# Side-chain replacements in a nanobody against a DUF4468 protein

The target was a DUF4468 domain-containing protein from the Bacteroidota/Chlorobiota group: MRWSYLILLSAVLTLQSHIFNPRLYARQEEQKQQEEQVKEDDKFKEQVDEKMKYYKDKYEATFDAPFEVVYRAAKQSIGELNCMIMNESYSQTDEGLYKGRVKSDICVLVDGKDSTWDVLQKYSVDLPIIRGGVWQNGGIQYNFLLKETNDGKVHVTLKSEISGFEEYVTYQRHFWESNGYLETMMLERLKKNIEQPPK

The starting binder was a nanobody (VHH): QVQLQESGGGLVQAGGSLRLSCTYSGQNARVLLVGWFRQAPGKERETVATIFLDDGSTQYADAVKGRFTISRDNAKDTVYLEMNSLKPEDTAVYYCASVSLLPRGTLAVNWGQGTQVTVSS

Backbone model:
Amino acid sequence: MRWSYLILLSAVLTLQSHIFNPRLYARQEEQKQQEEQVKEDDKFKEQVDEKMKYYKDKYEATFDAPFEVVYRAAKQSIGELNCMIMNESYSQTDEGLYKGRVKSDICVLVDGKDSTWDVLQKYSVDLPIIRGGVWQNGGIQYNFLLKETNDGKVHVTLKSEISGFEEYVTYQRHFWESNGYLETMMLERLKKNIEQPPK
Amino acid sequence: QVQLQESGGGLVQAGGSLRLSCTYSGQNARVLLVGWFRQAPGKERETVATIFLDDGSTQYADAVKGRFTISRDNAKDTVYLEMNSLKPEDTAVYYCASVSLLPRGTLAVNWGQGTQVTVSS
Repeated sequence: MRWSYLILLSAVLTLQSHIFNPRLYARQEEQKQQEEQVKEDDKFKEQVDEKMKYYKDKYEATFDAPFEVVYRAAKQSIGELNCMIMNESYSQTDEGLYKGRVKSDICVLVDGKDSTWDVLQKYSVDLPIIRGGVWQNGGIQYNFLLKETNDGKVHVTLKSEISGFEEYVTYQRHFWESNGYLETMMLERLKKNIEQPPK
Repeated sequence: QVQLQESGGGLVQAGGSLRLSCTYSGQNARVLLVGWFRQAPGKERETVATIFLDDGSTQYADAVKGRFTISRDNAKDTVYLEMNSLKPEDTAVYYCASVSLLPRGTLAVNWGQGTQVTVSS
């Protein structure tokens, strides 16, 4: 009976370590719910990945509109950013299809050394590193390439560049690849201007 | 980051109709896909309908086909769920969610707070 009492007490202490722990159970349930949410989110994203796998919507779009309308809307879209058109032109191919270009001046994104690096990093594929250099300002130069297609639509490509003025080492403006975020936003602006022409 | 706000929930009689609205906003993201989801008490959250904002293509859960219509108004940054012929089993919290394209090509999912829909018999 004394030895059975000691075994029971040891078993009770061991069983207490197996007793339902409400805080541990609640933490395990919270972790399970988080894992289920991540799985649900990944499944939802998968619909986009499947559809957009070959979609070139960052830098290009096709519009069902006359070439003249798209060309005017491209100029309007640059003007709405309060920057100037540097050059523009259009011509016809031998087949009678229009093609054109509308290129902006540098549209200022940021001016002021304290914030320029962060803004340039956000919109750049690879922000250049110039040892000892400081970016004083940054901007984007939009370059619309317009091609009328055989189906009577207009294909638009944005070949734009990010730039920054480096003040301390090179004392010049440098240009590099944009990551497509601003081009995507510009294509949306262009779409709205095609659909809602000025009065 | 994209923010979503649902509206239009409420109490309705069986056989009635409701229209839910989802307004989305955000900086530095392009919203590509919006979906309506619902969760009834004691059940897992389920997809109701999805819509792509570029071309308007849709998918529906079997339980709501022919009764519910998802639509978009890109000019207002709003997606709608028109619910007709409502049944008591449609009672749930309805959530709007988005998939958006971030800079450098990554996708993000954002969820609204939800709106209660209650269908009384």

The starting site lay mainly along a target helix, where hydrophobic Phe44 and Val48 sat among Glu40, Asp41, Lys45, Gln47 and Lys51. Residues are numbered sequentially along each chain, without an antibody numbering scheme. All structures and outcomes were computed, and none was confirmed by experiment. Each mutant was made from, and compared with, the best design up to that point, called the working design.

## 1. Asn28His and Leu33Val

Both replacements fell in the binder's CDR1 loop, where Asn28 had no stable target contact and Leu33 rested against the target's Phe44, Gln47 and Val48. The mutant was predicted to bind worse and was set aside. It could not be placed reliably on the target, and neither replacement could be blamed individually.

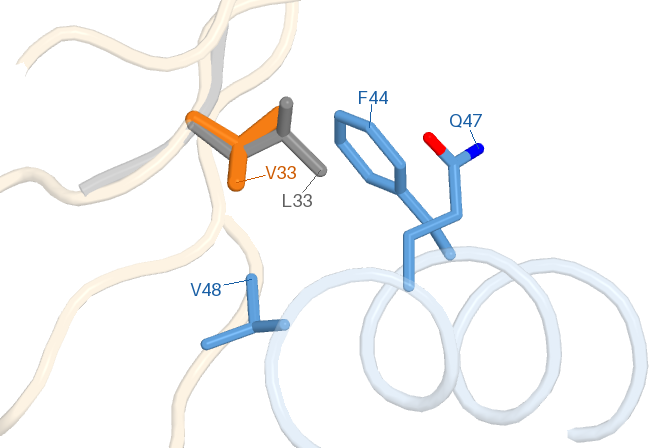
Leu33Val is overlaid on the earlier pose near Phe44, Gln47 and Val48, with the old side chain gray, the new one orange and target residues blue. In every panel, a dashed line is a polar contact in that particular model; the text counts only contacts that most of the models share.

## 2. Asp54Phe

In CDR2, Asp54 formed a salt bridge with the target's Lys51. Phenylalanine was predicted to improve binding, and this mutant became the working design. The pose shifted, and the ring lay against the target's Lys51 and Met52. Lysine's hydrocarbon stem and methionine probably offered a nonpolar surface worth more than the lost charge pair.

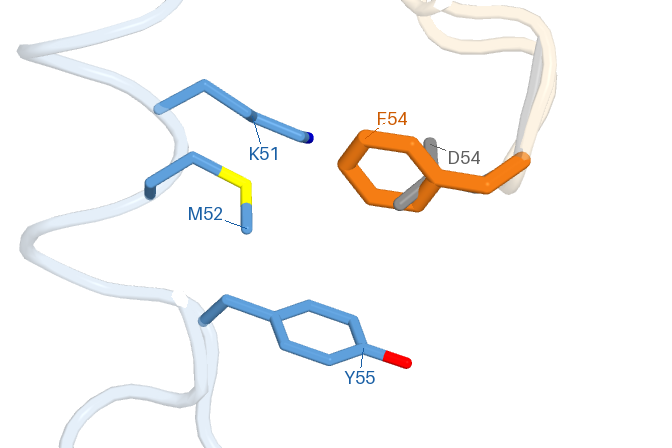
Asp54Phe is shown with the target's Lys51, Met52 and Tyr55.

## 3. Leu107Phe

Leu107 of CDR3 touched the target's Lys45 and Val48, and its backbone hydrogen-bonded to Lys45. The replacement was computed to be unfavorable and was dropped. Phenylalanine kept both neighbors, but the pose moved and the hydrogen bond disappeared, suggesting that the ring fitted less well than leucine.

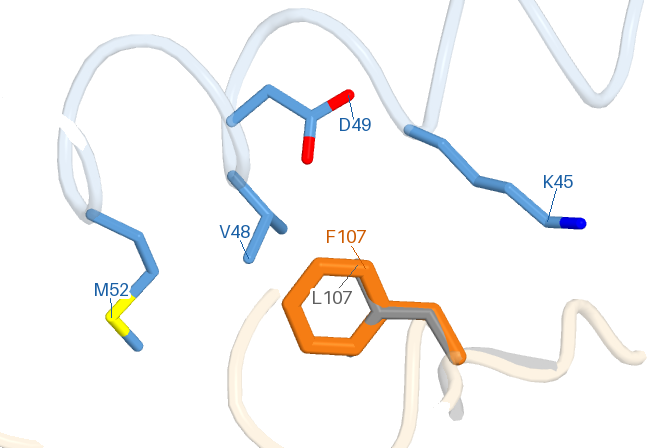
Leu107Phe is shown with the target's Lys45, Val48, Asp49 and Met52.

## 4. Leu33Thr

This replacement altered only the CDR1 leucine that met the target's Phe44, Gln47 and Val48. It was predicted to impair binding, so leucine stayed. No reliable binding arrangement emerged. Threonine, like valine, branches close to the backbone, a shape that may have suited this position poorly.

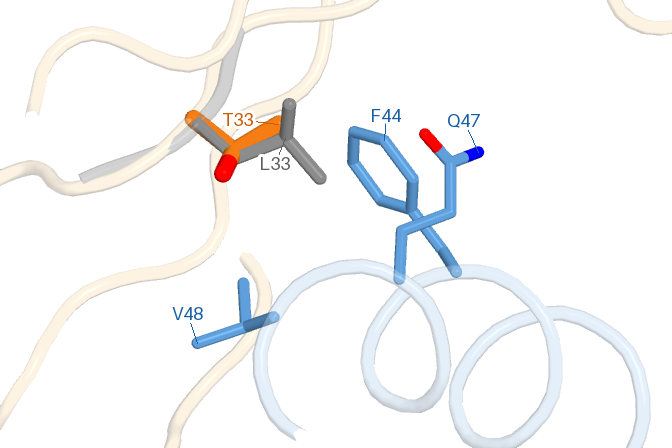
Leu33Thr is overlaid on the earlier pose beside the target's Phe44, Gln47 and Val48.

## 5. Val109Lys

Val109 in CDR3 sat against the target's Asp41, Phe44 and Lys45. Lysine was predicted to be severely damaging and was rejected. The model found no dependable pose. Although Asp41 offered an opposite charge, a long cationic side chain was probably ill suited to a spot beside Phe44 and Lys45.

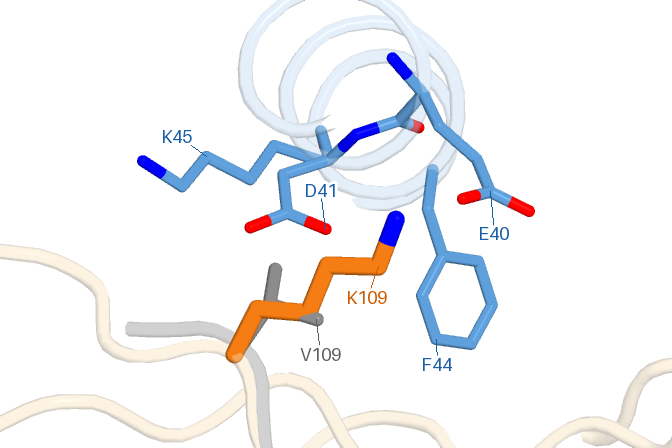
Val109Lys is overlaid on the earlier pose beside the target's Glu40, Asp41, Phe44 and Lys45.

## 6. Leu33Ala and Val99Leu

Leu33 of CDR1 and Val99 of CDR3 both touched the target's Phe44 and Val48, with Leu33 also reaching Gln47 and Val99 reaching Lys45. The pair was predicted to be advantageous and entered the working design. Ala33 touched only Phe44, while Leu99 kept valine's partners. As the pose shifted, binder Leu107 stopped packing against Lys45 and Val48, and binder Arg30 and Leu32 met the target's Arg189 and Met185, respectively. Redistributing bulk may have brought this second helical patch within reach, though the two contributions could not be separated.

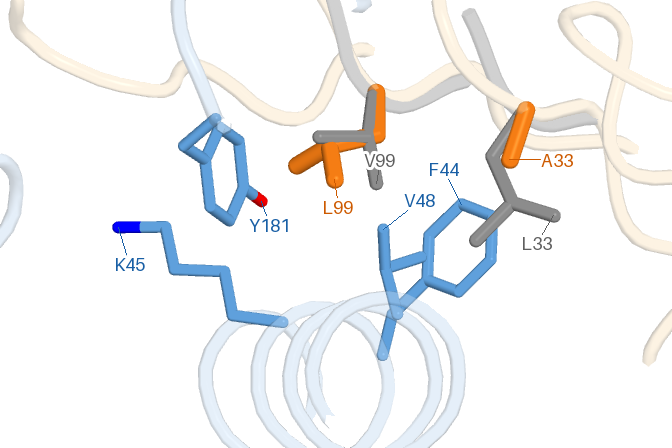
Leu33Ala and Val99Leu are shown with the target's Phe44, Lys45, Val48 and Tyr181.

## 7. Arg30Val

Arg30 of CDR1 lay against the target's Arg189, bringing two positive charges together. With valine, the nanobody was predicted to bind better, and the replacement was carried forward. Val30 contacted the target's Glu188 and Arg189. Binder Asn28 gained contact with Glu80 and a backbone hydrogen bond to Arg189, while Leu107 lost its bond to Lys45. Relief of charge repulsion was the likely benefit.

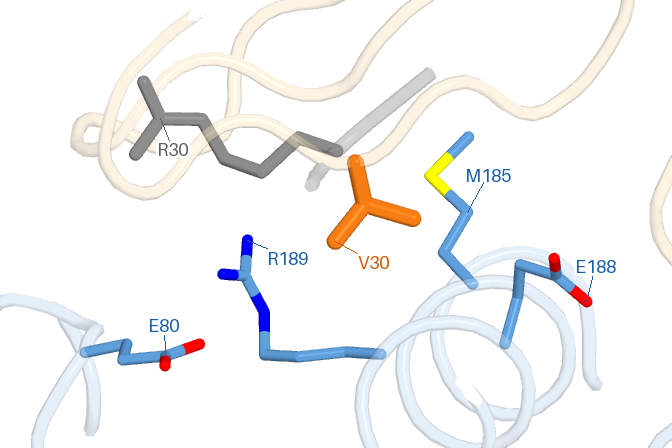
Arg30Val is shown with the target's Glu80, Met185, Glu188 and Arg189.

## 8. Leu107Ser

By this stage, binder Leu107 rested on the target's Tyr181 and Met185. Serine was computed to be highly unfavorable and was not retained. It only grazed the target's Lys45 and Lys122, and was presumably too small and polar to cover the hydrophobic patch.

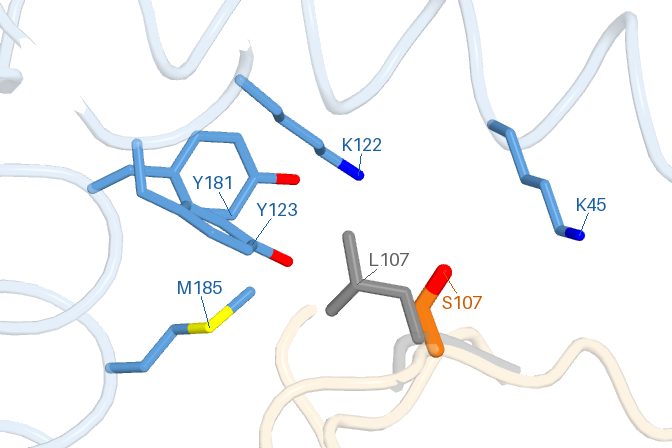
Leu107Ser is shown with the target's Lys45, Lys122, Tyr123, Tyr181 and Met185.

## 9. Gly35Phe

Gly35, at the end of CDR1, made only marginal contact with the target's Phe44. The mutant was predicted to bind far worse, and glycine remained. The new ring did meet Phe44, and binder Leu107 and Trp111 gained contacts with Lys45 and Gln37, respectively. However, binder Thr50 lost its packing and hydrogen bond with Gln47, and binder Arg45 left Glu40. The added bulk probably displaced these neighbors from the helix.

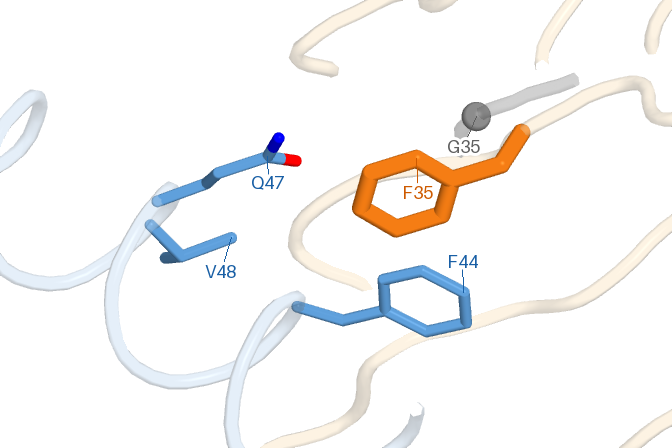
Gly35Phe is shown with the target's Phe44, Gln47 and Val48.

## 10. Ser57Ala and Leu107Thr

Ser57 in CDR2 hydrogen-bonded to the target's Lys51, while Leu107 covered Tyr181 and Met185. Together, the replacements were predicted to impair binding greatly, and both were discarded. The pose became uncertain. Losing the serine hydroxyl, the leucine's hydrophobic reach or both could have been responsible.

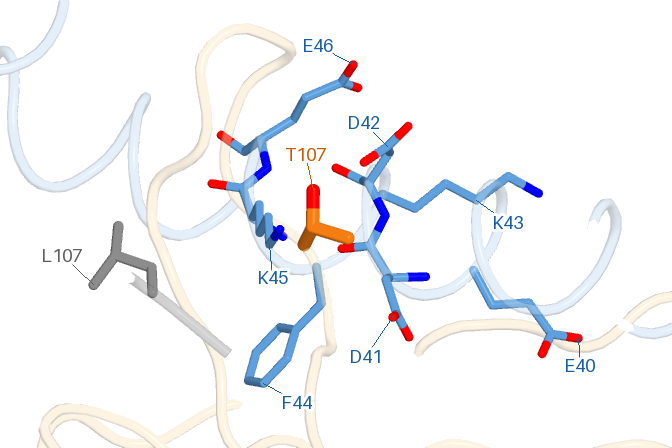
Leu107Thr is overlaid on the earlier pose, with target residues Glu40 through Glu46 drawn.

## 11. Asp55Ser

Asp55 of CDR2 made a salt bridge with the target's Lys51 and leaned on its Tyr55. Serine proved strongly damaging in the prediction and was left out. No trustworthy complex was obtained. With Asp54 already replaced, this carboxylate may have been an important remaining partner for the lysine's charge.

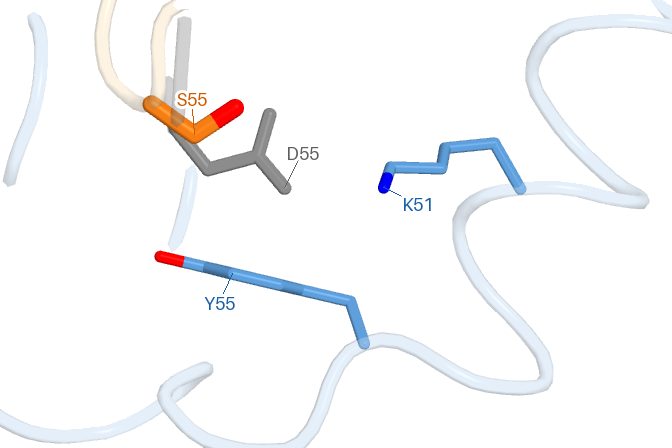
Asp55Ser is overlaid on the earlier pose beside the target's Lys51 and Tyr55.

## 12. Val31His

Val31 in CDR1 just brushed the target's Glu188. Histidine was predicted to be tolerated, with essentially no change, and the working design kept valine. His31 made no persistent target contact, and binder Arg45 lost touch with Glu40. Position 31 appeared to contribute little to the interface.

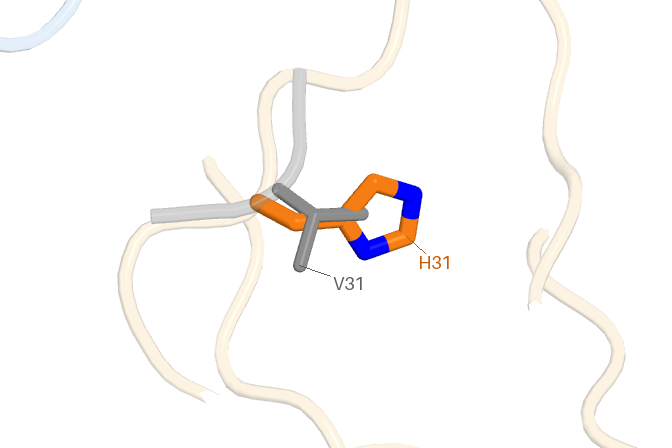
Val31His is shown with no target residue near enough to be drawn.

## 13. Phe54Pro and Leu101Phe

Binder Phe54 now contacted the target's Lys51, Met52, Tyr55 and Thr184, and Leu101 of CDR3 touched Met185. The combination was computed to be very unfavorable and was abandoned. In a shifted pose, Pro54 met only Met185, and Phe101 met Gly180 and Tyr181. Binder Asn28 lost Glu80 and Arg189, Val30 traded Glu188 for Lys122 and Tyr181, and binder Thr47 reached Gln47. Losing the ring at position 54 was a plausible cause, but was not tested alone.

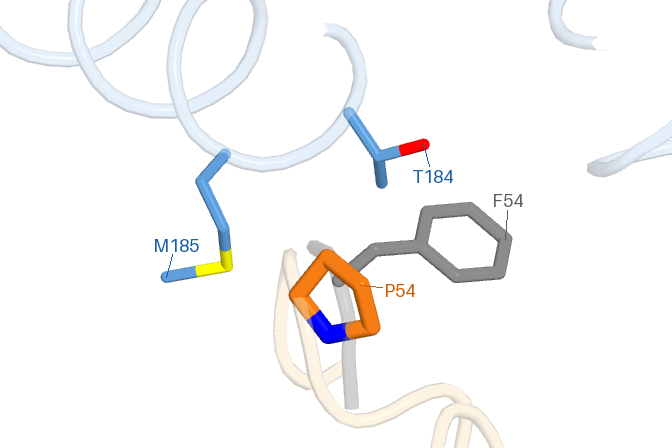
Phe54Pro is shown with the target's Thr184 and Met185.

## 14. Phe52Lys

Phe52 of CDR2 lay across the target's Val48 and Lys51. A large loss of binding was predicted for lysine, which was not adopted. The binder's placement could not be resolved. The replacement probably removed nonpolar cover from Val48 while setting a like charge beside Lys51.

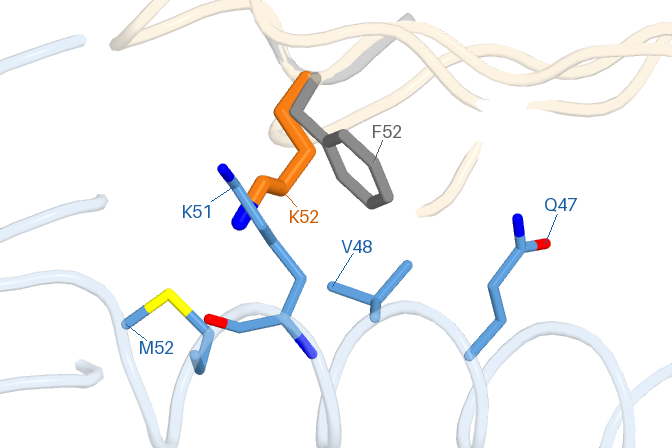
Phe52Lys is overlaid on the earlier pose beside the target's Gln47, Val48, Lys51 and Met52.

## 15. Asn28Tyr and Asp55Glu

Binder Asn28 touched the target's Glu80 and bonded through its backbone to Arg189, while Asp55 paired with Lys51 and touched Tyr55. This mutant was predicted to bind worse and was not kept. Tyr28 preserved asparagine's contacts, whereas Glu55 touched both partners without forming the salt bridge. The longer side chain may have misplaced the charge, although a cost from tyrosine could not be excluded.

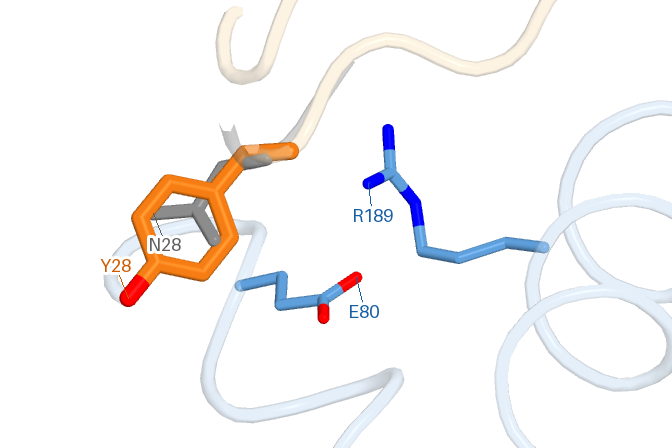
Asn28Tyr is shown with the target's Glu80 and Arg189.

## The resulting design and the target's preferences

The best design overall was mutant 7, carrying Arg30Val, Leu33Ala, Asp54Phe and Val99Leu: QVQLQESGGGLVQAGGSLRLSCTYSGQNAVVLAVGWFRQAPGKERETVATIFLFDGSTQYADAVKGRFTISRDNAKDTVYLEMNSLKPEDTAVYYCASLSLLPRGTLAVNWGQGTQVTVSS

It was predicted to bind far better than the starting nanobody, with moderate confidence in the modelled interface.

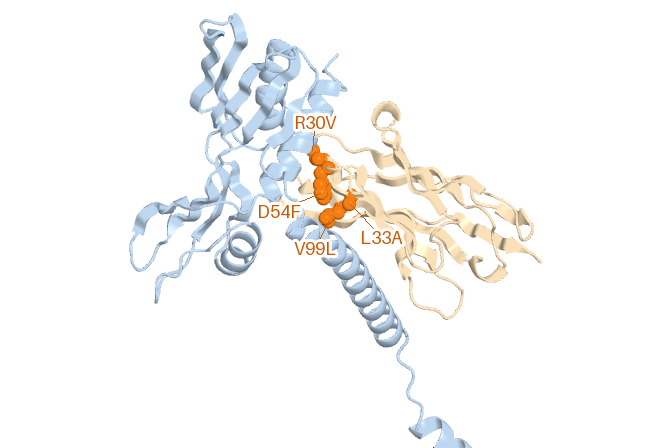
The final complex is shown with the target pale blue, the binder pale orange and side chains that differ from the start as orange spheres.

The predictions favored hydrophobic cover on two target patches. Around Phe44 and Val48, this came from binder Phe37, Phe52, Leu99 and Val109, with Ala33 favored in combination with Leu99. Over Tyr181 and Met185, it came from binder Leu32, Leu101 and Leu107. The target's Lys51 was best served by an aromatic ring at binder position 54 and an aspartate at 55, alongside a hydrogen bond from Ser57. Further hydrogen bonds joined binder Thr50 and Gln59 to Gln47, and Trp111 to Asp41.

The predictions argued against positive charge at binder positions 30, 52 and 109, each near a basic target residue. They also disfavored a bulky ring at 35, threonine at 33, serine at 55, and serine or phenylalanine in place of Leu107.